# Fitting a minibinder to an Mrr domain protein

How can a small protein cover exposed tyrosines and aliphatic side chains when they lie among lysines and an arginine? Nonpolar surface favors burial, while charged groups need water or a polar partner. This is the problem posed by a site on the target, a restriction endonuclease type IV Mrr domain-containing protein from Campylobacterales.

Target sequence: MGVLFKLLRYVFFSKKRTMYAYRENKDSNNARHNKQKGDKYELQIVRHYKQQGYKVYPKGLKEGRRDKGIDIIAYKGKEALLIQCKNWERSQVKQEHLRIFLGDCTAYLEQNQKIFAKRSVRRVFVTSCENVDYGVKKFLEENDMEYKIIPYFA

Starting 70-residue minibinder: MDLSFLEPELAAAVQEIFDWWDRNVGRDATDAEVKAAVQKAVDFLYSRGISDDDAAVGYHYSMAYLWAQR

The predicted pose of the binder on its target:
């Protein structure tokens, strides 16, 4: 008696998870669309720096953007760039975004000291939109990083 | 792994690293074995006369591949 009831309970949970998986698939399709737009923008920024003579590793594309916020690593002689890029059409860049990125760069450099030891490192935050608040401008003046706007070409 | 962003010489060298890893190391590697394999990959890139910048990129591809196998 109890074993049969437990089996029926498992079947109900499986059906319920299938229904939640359907909703998650719909949300996953929206997330997939946003990921595809982000992947295309990262690819555009990769090509931008390659055209300037950098040797480029597309970290976000190769490792997934769940990793620590650095999307692109670029090398040119004794110079290295740590780049985060955001395809934001309407979002305003806030100091919080830059502070998180700067922290991620610091942690990454500490974890990878050998490869960066003989290189001057620049920290570059890139967005597709021209919408920054005034606090961001002051933050950029006070911190060792750069902010660039590169329009998205869909 | 897609290597289309690499110049042909670097892509070929990186592909040799992947093929070597698949034959000799595999998914059960310890962290020490992964670290040693990455160092061998770096040494291999330099032995091919690959520039410091290309070797740095090749290092990242090697790390990404080896981590994906775990």
């Amino acid at each position: 008696m109890g074993v049969l009831f437990k089996l029926l309970r498992y079947v109900f949970f499986s059906k319920k998870r299938t229904m939640y998986a359907y909703r998650e698939n719909k949300d996953s399709n929206n997330a997939r669309h946003n990921k595809q737009k982000g992947d295309k923008y990262e690819l555009q920024i990769v090509r931008h720096y390659k055209q300037q003579g950098y040797k480029v590793y597309p970290k976000g594309l190769k490792e997934g953007r769940r990793d620590k916020g650095i999307d692109i690593i670029a090398y040119k002689g004794k110079e290295a760039l740590l780049i985060q890029c955001k395809n934001w059409e309407r979002s305003q860049v806030k100091q919080e975004h830059l502070r998180i990125f700067l922290g991620d760069c610091t942690a990454y450099l500490e974890q990878n000291q050998k490869i960066f030891a003989k290189r001057s490192v620049r920290r570059v935050f890139v967005t597709s939109c021209e919408n920054v608040d005034y606090g961001v401008k002051k933050f950029l003046e006070e911190n060792d990083m750069e902010y660039k706007i590169i329009p998205y070409f869909a | 792994m897609d290597l289309s962003f690499l110049e042909p010489e670097l892509a070929a060298a990186v592909q040799e690293i992947f093929d070597w890893w698949d034959r000799n190391v595999g998914r059960d590697a310890t962290d020490a074995e992964v670290k040693a394999a990455v160092q061998k990959a770096v040494d291999f890139l330099y032995s091919r006369g690959i520039s410091d910048d290309d070797a740095a990129v090749g290092y990242h591809y090697s790390m990404a591949y080896l981590w994906a196998q775990r």

Every structure and binding effect here is computed, not measured. Each variant is compared with the parent sequence, meaning the best design up to that point, and its replacements carry forward only if it improves on that parent.

## 1. H60I

Binder His60, in helix 3, lies against target Tyr57, Tyr75 and Ile115 and hydrogen-bonds to Tyr75. Should we worry that H60I might harm binding?

Prediction: Yes, binding is predicted to worsen greatly. The variant cannot be placed reliably on the target. Isoleucine offers neither a flat ring nor a side-chain hydrogen bond, and either loss could matter among these tyrosines.

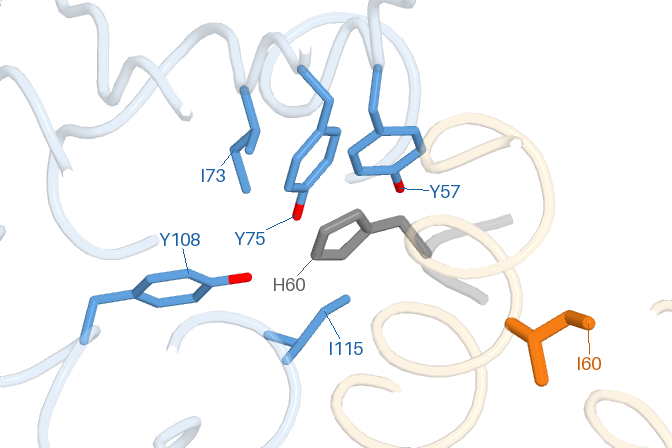
H60I laid onto the parent's pose, with the old side chain gray, the new one orange, and target residues, including Tyr57, Tyr75 and Ile115, blue. Dashes in these pictures mark polar contacts in a single prediction; the text goes by what most predictions agree on, which may be fewer bonds.

## 2. Y61E

Binder Tyr61, in helix 3, rests on target Tyr57, Pro58 and Lys62. True or false: Y61E would cost the design some binding.

Prediction: True, modelled binding falls. In a shifted pose, Glu61 keeps target Tyr57 and forms a salt bridge with Lys62 but leaves Pro58. Elsewhere, binder Val57 loses target Val56, while binder Tyr59 and His60 reach target Asn112 and Tyr108, respectively. The gains apparently cannot replace the ring's packing.

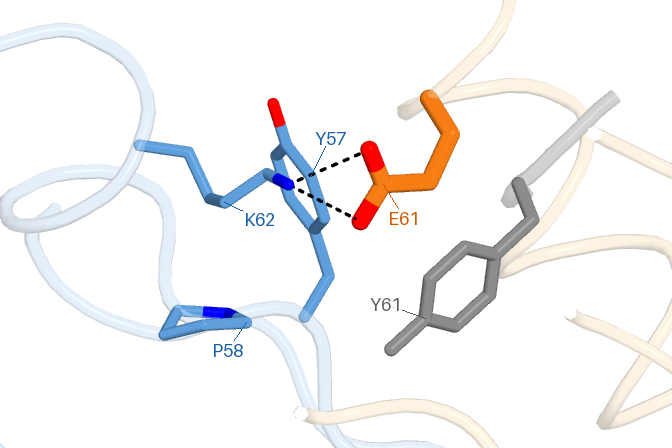
Y61E beside target Tyr57, Pro58 and Lys62.

## 3. F5L

Binder Phe5, in the N-terminal loop, touches target Leu43, Val46 and Pro58, and its backbone hydrogen-bonds to Lys50. Is the F5L variant predicted to be the better binder?

Prediction: Yes, it is predicted better and becomes the parent sequence. The pose adjusts, with Leu5 retaining target Leu43 and the bond to Lys50. Since it touches less of the target, the benefit may come from an easier fit for a smaller nonpolar side chain.

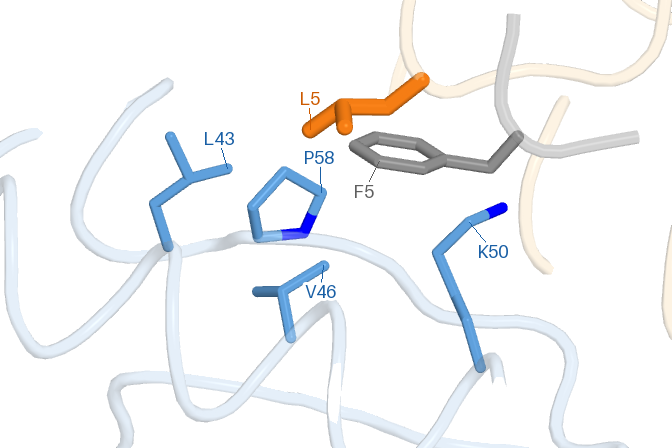
F5L among target Leu43, Val46, Lys50 and Pro58.

## 4. Y61K

The ring of binder Tyr61 still meets target Tyr57, Pro58 and Lys62. Is there reason to fear that Y61K might spoil binding?

Prediction: Yes, a large loss is predicted, and no dependable pose emerges. Lysine removes the ring and would put a positive charge near target Lys62, which may explain why it is more damaging than glutamate.

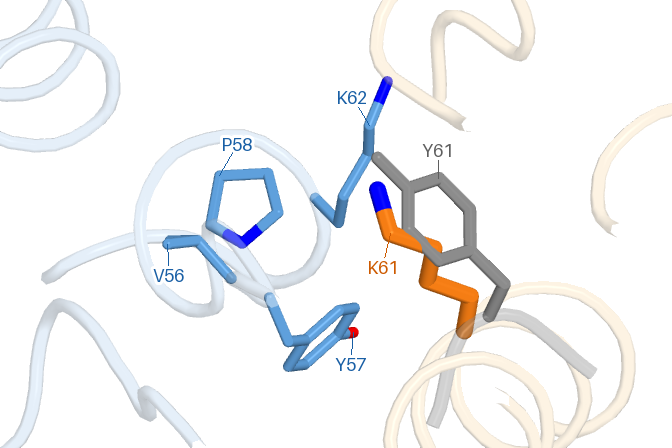
Y61K laid onto the parent's pose near target Tyr57, Pro58 and Lys62.

## 5. L5Q

In the binder's loop, Leu5 contacts target Leu43 and makes a backbone hydrogen bond to Lys50. True or false: L5Q would weaken binding.

Prediction: True, computed binding declines. Gln5 only grazes target Lys50, Pro58 and Lys62. The binder shifts, and its Tyr61 loses target Pro58, although hydrogen bonds form to target Asn112 and Tyr108. A polar amide is probably a poor partner for the target's nonpolar Leu43.

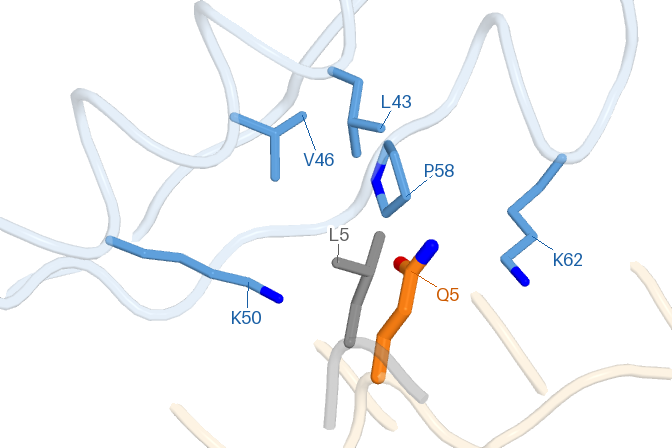
L5Q with target Leu43, Lys50, Pro58 and Lys62.

## 6. D2L, D54H and A56L

The backbone of binder loop residue Asp2 hydrogen-bonds to target Lys62. In helix 3, Asp54 forms a salt bridge with target Lys55, and Ala56 touches target Tyr75. Do D2L, D54H and A56L make a better binder?

Prediction: No, the variant is predicted far worse, and its placement is uncertain. Removing acids near lysines could hurt, as could crowding target Tyr75 with leucine, but the effects cannot be separated.

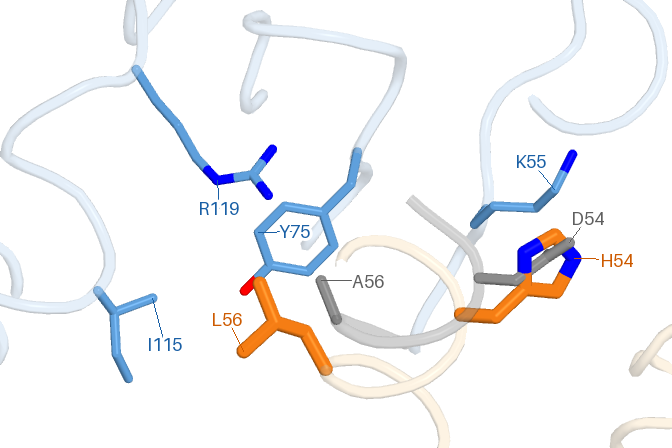
A56L and D54H with target Lys55, Tyr75, Ile115 and Arg119.

## 7. A64G

Binder Ala64, in helix 3, only brushes target Tyr57, Lys62 and Glu63. Should A64G raise concern about binding?

Prediction: Yes, binding is expected to worsen. Gly64 keeps faint contact with target Tyr57 and Glu63, and the shifted pose adds a backbone hydrogen bond between binder His60 and target Tyr57. With so little packing at stake, a plausible cause is that flexible glycine destabilizes the helix.

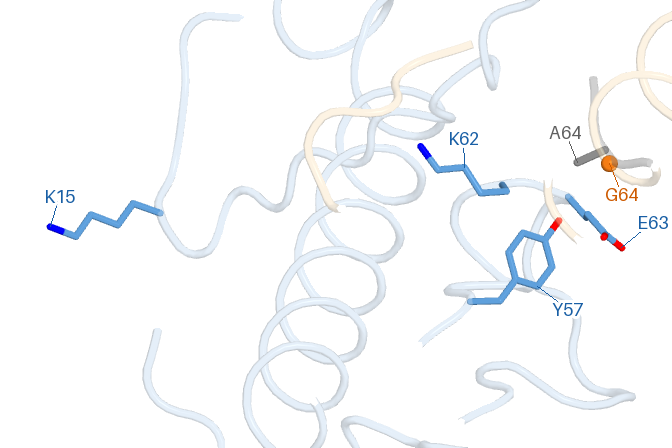
A64G near target Tyr57, Lys62 and Glu63.

## 8. L5F, K35Q and A64P

Binder Leu5 meets target Leu43 and Lys50, while binder Ala64 skims target Tyr57, Lys62 and Glu63. Lys35, in binder helix 2, has no lasting contact. True or false: combining L5F, K35Q and A64P would cost binding.

Prediction: True, and the predicted loss is large. In an altered pose, Phe5 keeps leucine's partners and adds target Pro58 and Lys62, Pro64 meets target Glu63, and Gln35 stays uninvolved. Proline may distort helix 3, but the variant also undoes the favorable F5L, so the blame cannot be apportioned.

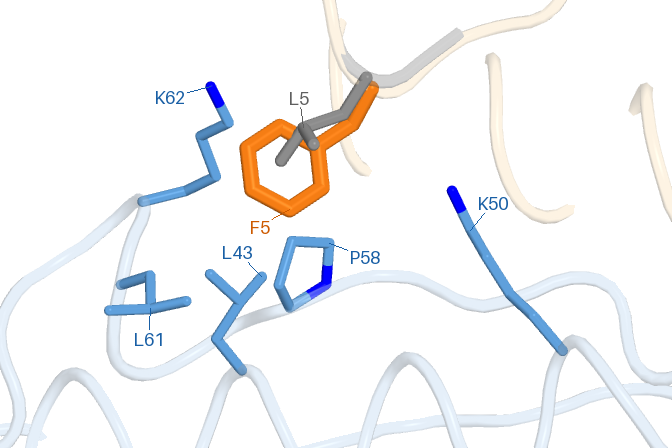
L5F, with the old binder laid onto the new pose, near target Leu43, Lys50, Pro58 and Lys62.

## 9. L5F, K35R and W67N

Binder Trp67, late in helix 3, lies against target Phe12, Lys15 and Lys16. Binder Leu5 meets target Leu43 and Lys50, and binder Lys35 has no regular partner. Is the variant with L5F, K35R and W67N the better binder?

Prediction: No, it is predicted worse. The pose moves, and Phe5 adds target Val46 to leucine's contacts, while neither Arg35 nor Asn67 engages the target. Restoring phenylalanine could explain the decline by itself, so this does not establish a need for Trp67.

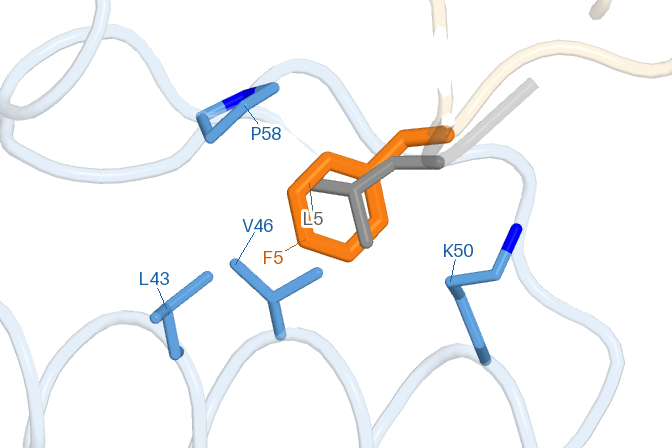
L5F beside target Leu43, Val46, Lys50 and Pro58.

## 10. Y59F

Binder Tyr59, in helix 3, leans on target Ile115. Need we worry that Y59F might undermine binding?

Prediction: No, modelled binding is about the same, and the parent sequence keeps tyrosine. Phe59 lacks the hydroxyl and has no persistent target contact, suggesting that neither that group nor this contact contributes much.

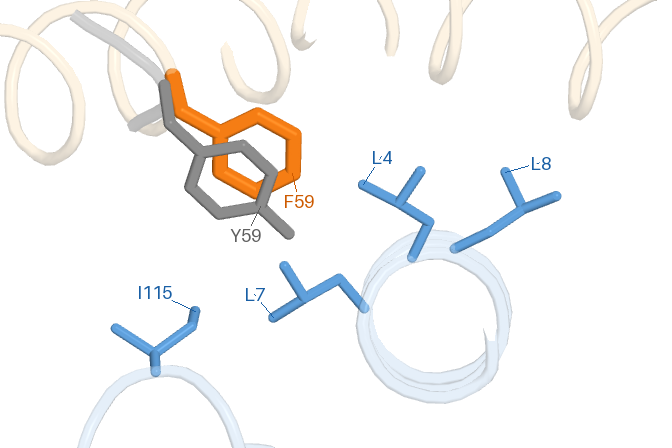
Y59F with target Leu4, Leu7, Leu8 and Ile115.

## 11. D53L, D54N and Y61H

Binder Asp53, in helix 3, touches target Lys55, Tyr75 and Lys76, hydrogen-bonds to the Gly77 backbone and forms a salt bridge with Arg119. Binder Asp54 pairs with target Lys55, and binder Tyr61 covers target Tyr57, Pro58 and Lys62. True or false: D53L, D54N and Y61H together would reduce binding.

Prediction: True, computed binding drops sharply, leaving no trustworthy pose. Leucine cannot reproduce the polar network of Asp53, making it a likely contributor, though the second lost charge and the smaller ring may also matter.

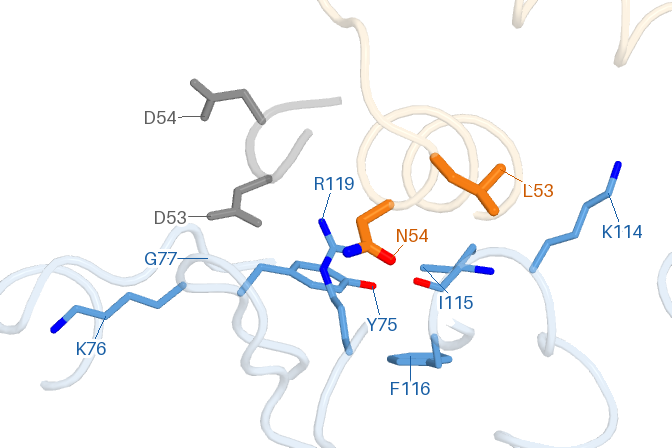
D53L and D54N laid onto the parent's pose near target Tyr75, Lys76, Gly77 and Arg119.

## 12. R70W

Arg70, the binder's last residue, sits in a loop and just reaches target Lys16. Is the R70W variant expected to bind better?

Prediction: No, it is predicted comparable and is not carried forward. After a shift in pose, Trp70 only grazes target Arg9. A large ring probably adds little without a surface to settle against.

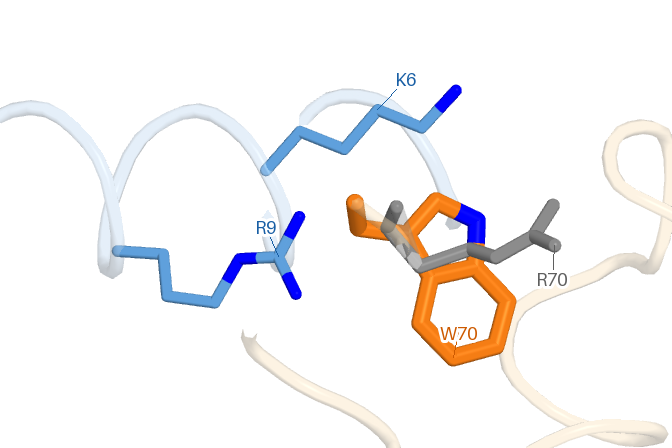
R70W, with the old binder laid onto the new pose, near target Lys6 and Arg9.

## 13. I17V, A55V and W67E

Binder Ile17 in helix 1 and Ala55 in helix 3 make no sustained target contact, whereas Trp67 rests on target Phe12, Lys15 and Lys16. Should we fear for binding with I17V, A55V and W67E?

Prediction: No, binding is predicted to improve, and all three replacements enter the parent sequence. None of the new residues holds a target contact, so contacts do not explain the gain. Glu67 may suit the nearby positive charge, or the valines may improve the binder's own packing.

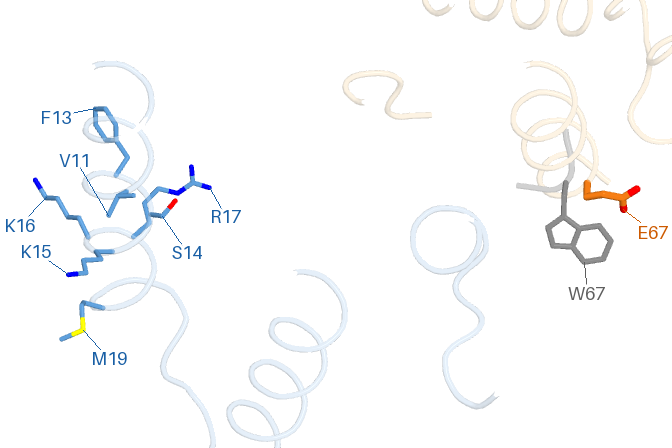
W67E near target Lys15, Lys16 and Arg17.

## 14. D54W, V57Q and Y59I

Along binder helix 3, Asp54 pairs with target Lys55, Val57 nestles against target Lys55, Val56 and Tyr75, and Tyr59 touches target Ile115. True or false: D54W, V57Q and Y59I would sacrifice binding.

Prediction: True, the variant is predicted far worse, with no reliable bound arrangement. Glutamine may bring an unsatisfied polar group into valine's snug position, although bulky tryptophan or branched isoleucine could also disturb the helix's fit.

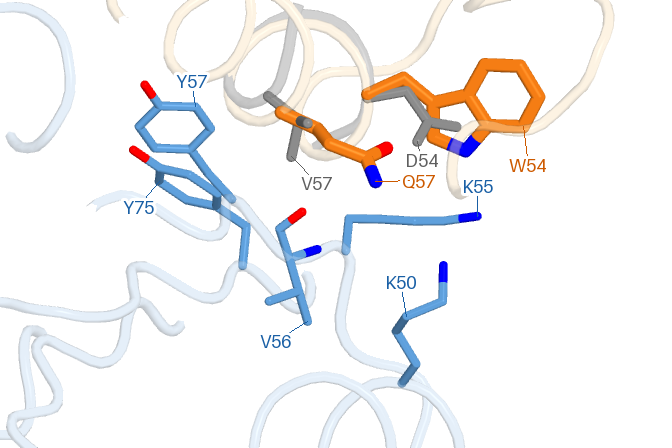
V57Q and D54W laid onto the parent's pose near target Lys55, Val56, Tyr57 and Tyr75.

## 15. D2Y, L5F and Y61I

Binder Asp2 and Leu5 make backbone hydrogen bonds to target Lys62 and Lys50, respectively, and Leu5 touches target Leu43 and Pro58. Binder Tyr61 spans target Tyr57, Pro58 and Lys62. Do D2Y, L5F and Y61I give the better binder?

Prediction: No, predicted binding is much worse. Both backbone bonds survive a shift in pose, but Phe5 trades target Leu43 for Tyr57 and Lys62, and Ile61 retains only target Tyr57. Binder Val57 loses target Val56, and new contacts with target Ile73, Asn112 and Arg119 apparently do not compensate. Earlier single replacements make positions 5 and 61 the likelier causes.

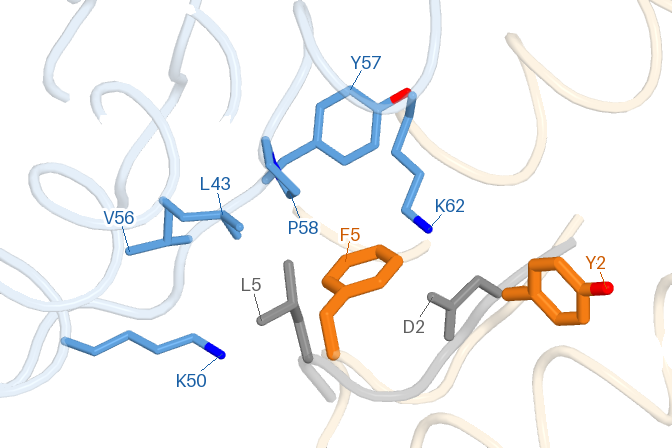
L5F and D2Y with target Leu43, Lys50, Tyr57, Pro58 and Lys62.

## 16. Q15R

Binder Gln15, in helix 1, has no consistent partner on the target. Is Q15R a cause for concern?

Prediction: No, it seems to leave computed binding alone, and the parent sequence stands. Binder His60 picks up target Ile73, but Arg15 remains outside the interface, where its charge presumably matters little.

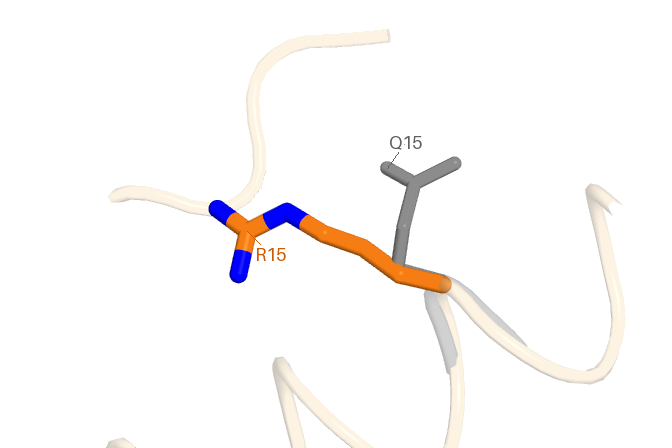
Q15R, with the old binder laid onto the new pose and no target residue close enough to draw.

## 17. Y61W

Binder Tyr61 lies across target Tyr57, Pro58 and Lys62. True or false: Y61W would give up some binding.

Prediction: True, binding is predicted to weaken. Trp61 keeps the same partners, but the pose shifts, and binder Leu5 loses target Leu43 while binder His60 gains target Ile73. Aromatic character alone seems insufficient, perhaps because the larger ring displaces the binder's loop.

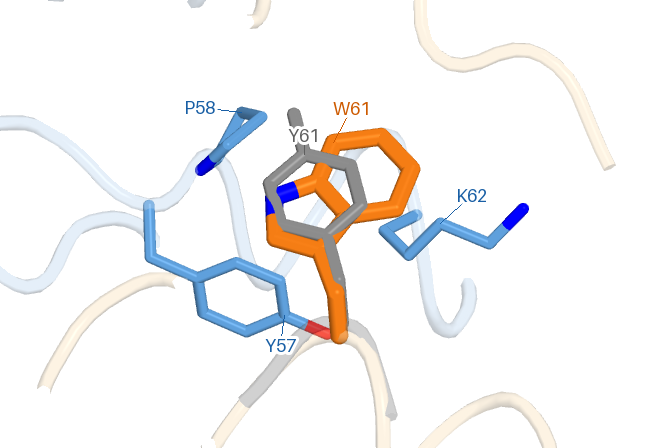
Y61W against target Tyr57, Pro58 and Lys62.

## 18. D54L

Binder Asp54, in helix 3, lies along target Lys55 and forms a salt bridge with it. Is the D54L variant predicted to bind better?

Prediction: No, it is predicted comparable, so the parent sequence keeps aspartate. Leu54 still touches target Lys55, and in the shifted pose binder Glu7 pairs with target Lys50. The original salt bridge appears dispensable, perhaps because packing along the lysine and the new ion pair offset its loss.

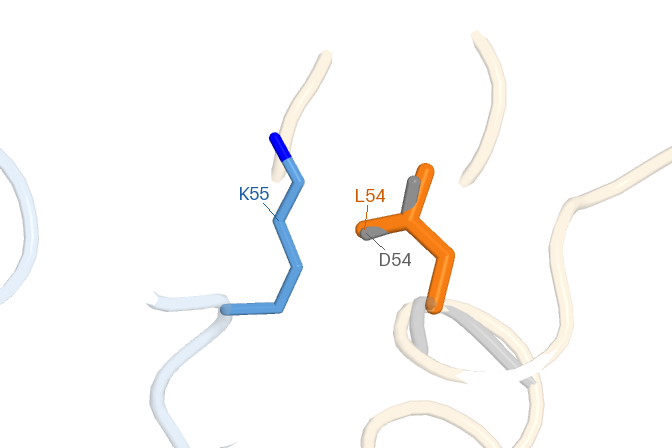
D54L beside target Lys55.

## 19. W21F

Binder Trp21, in helix 1, makes no stable contact with the target. Should we worry that W21F might damage binding?

Prediction: No, it is expected to enhance binding, and the replacement is kept. Phe21 also stays off the target, so direct contacts offer no explanation. The pose shifts, possibly because the smaller ring changes how the binder's helices sit together.

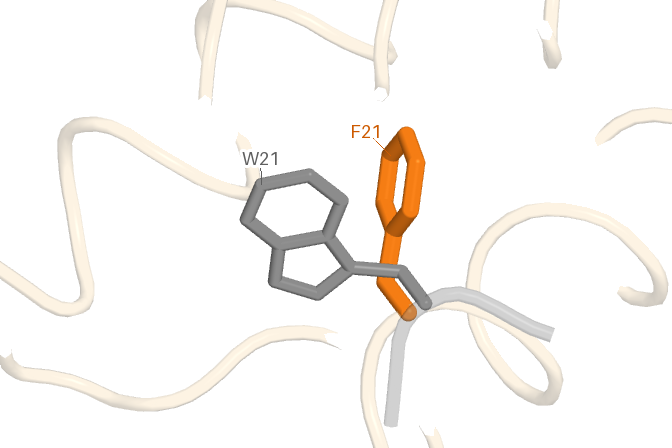
W21F, with no target residue close enough to draw.

## What the predictions favor

The best design overall carries F5L, I17V, W21F, A55V and W67E and is predicted to bind far better than the starting sequence.

Final sequence: MDLSLLEPELAAAVQEVFDWFDRNVGRDATDAEVKAAVQKAVDFLYSRGISDDDVAVGYHYSMAYLEAQR

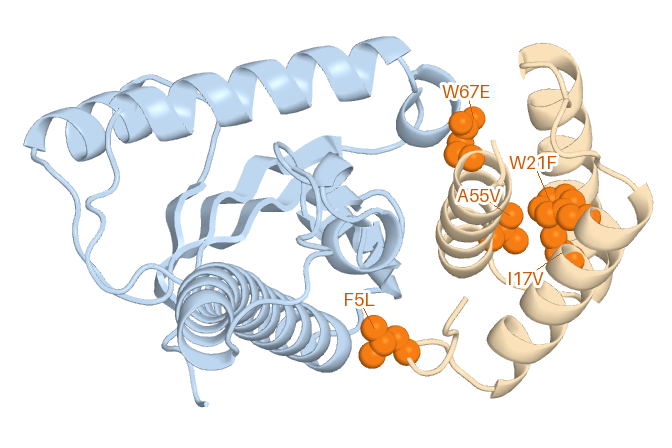
The whole final complex, with the target pale blue, the binder pale orange and side chains that differ from the start as orange spheres.

The predictions favor an interface carried by binder helix 3. They prefer histidine at position 60, where its ring meets target Tyr57, Ile73, Tyr75 and Ile115 and hydrogen-bonds to Tyr75. At position 61 they prefer tyrosine, spanning target Tyr57, Pro58 and Lys62, over either charge or a larger ring.

The same helix presents acidic Asp53 to target Arg119 and the Gly77 backbone, and compact, nonpolar Ala56 and Val57 to target Tyr75. These look worth keeping, though the evidence comes only from combined replacements. Binder positions 54 and 59 are more forgiving, accepting leucine and phenylalanine, respectively.

The binder's N-terminal loop adds backbone hydrogen bonds to target Lys50 and Lys62, and position 5 favors a medium-sized nonpolar side chain, leucine, against target Leu43. Positions without direct contact also deserve attention, as W21F shows.

The predictions argue against phenylalanine or glutamine at binder position 5, against glycine and probably proline at position 64, and most clearly against giving up the fitted rings of binder His60 and Tyr61.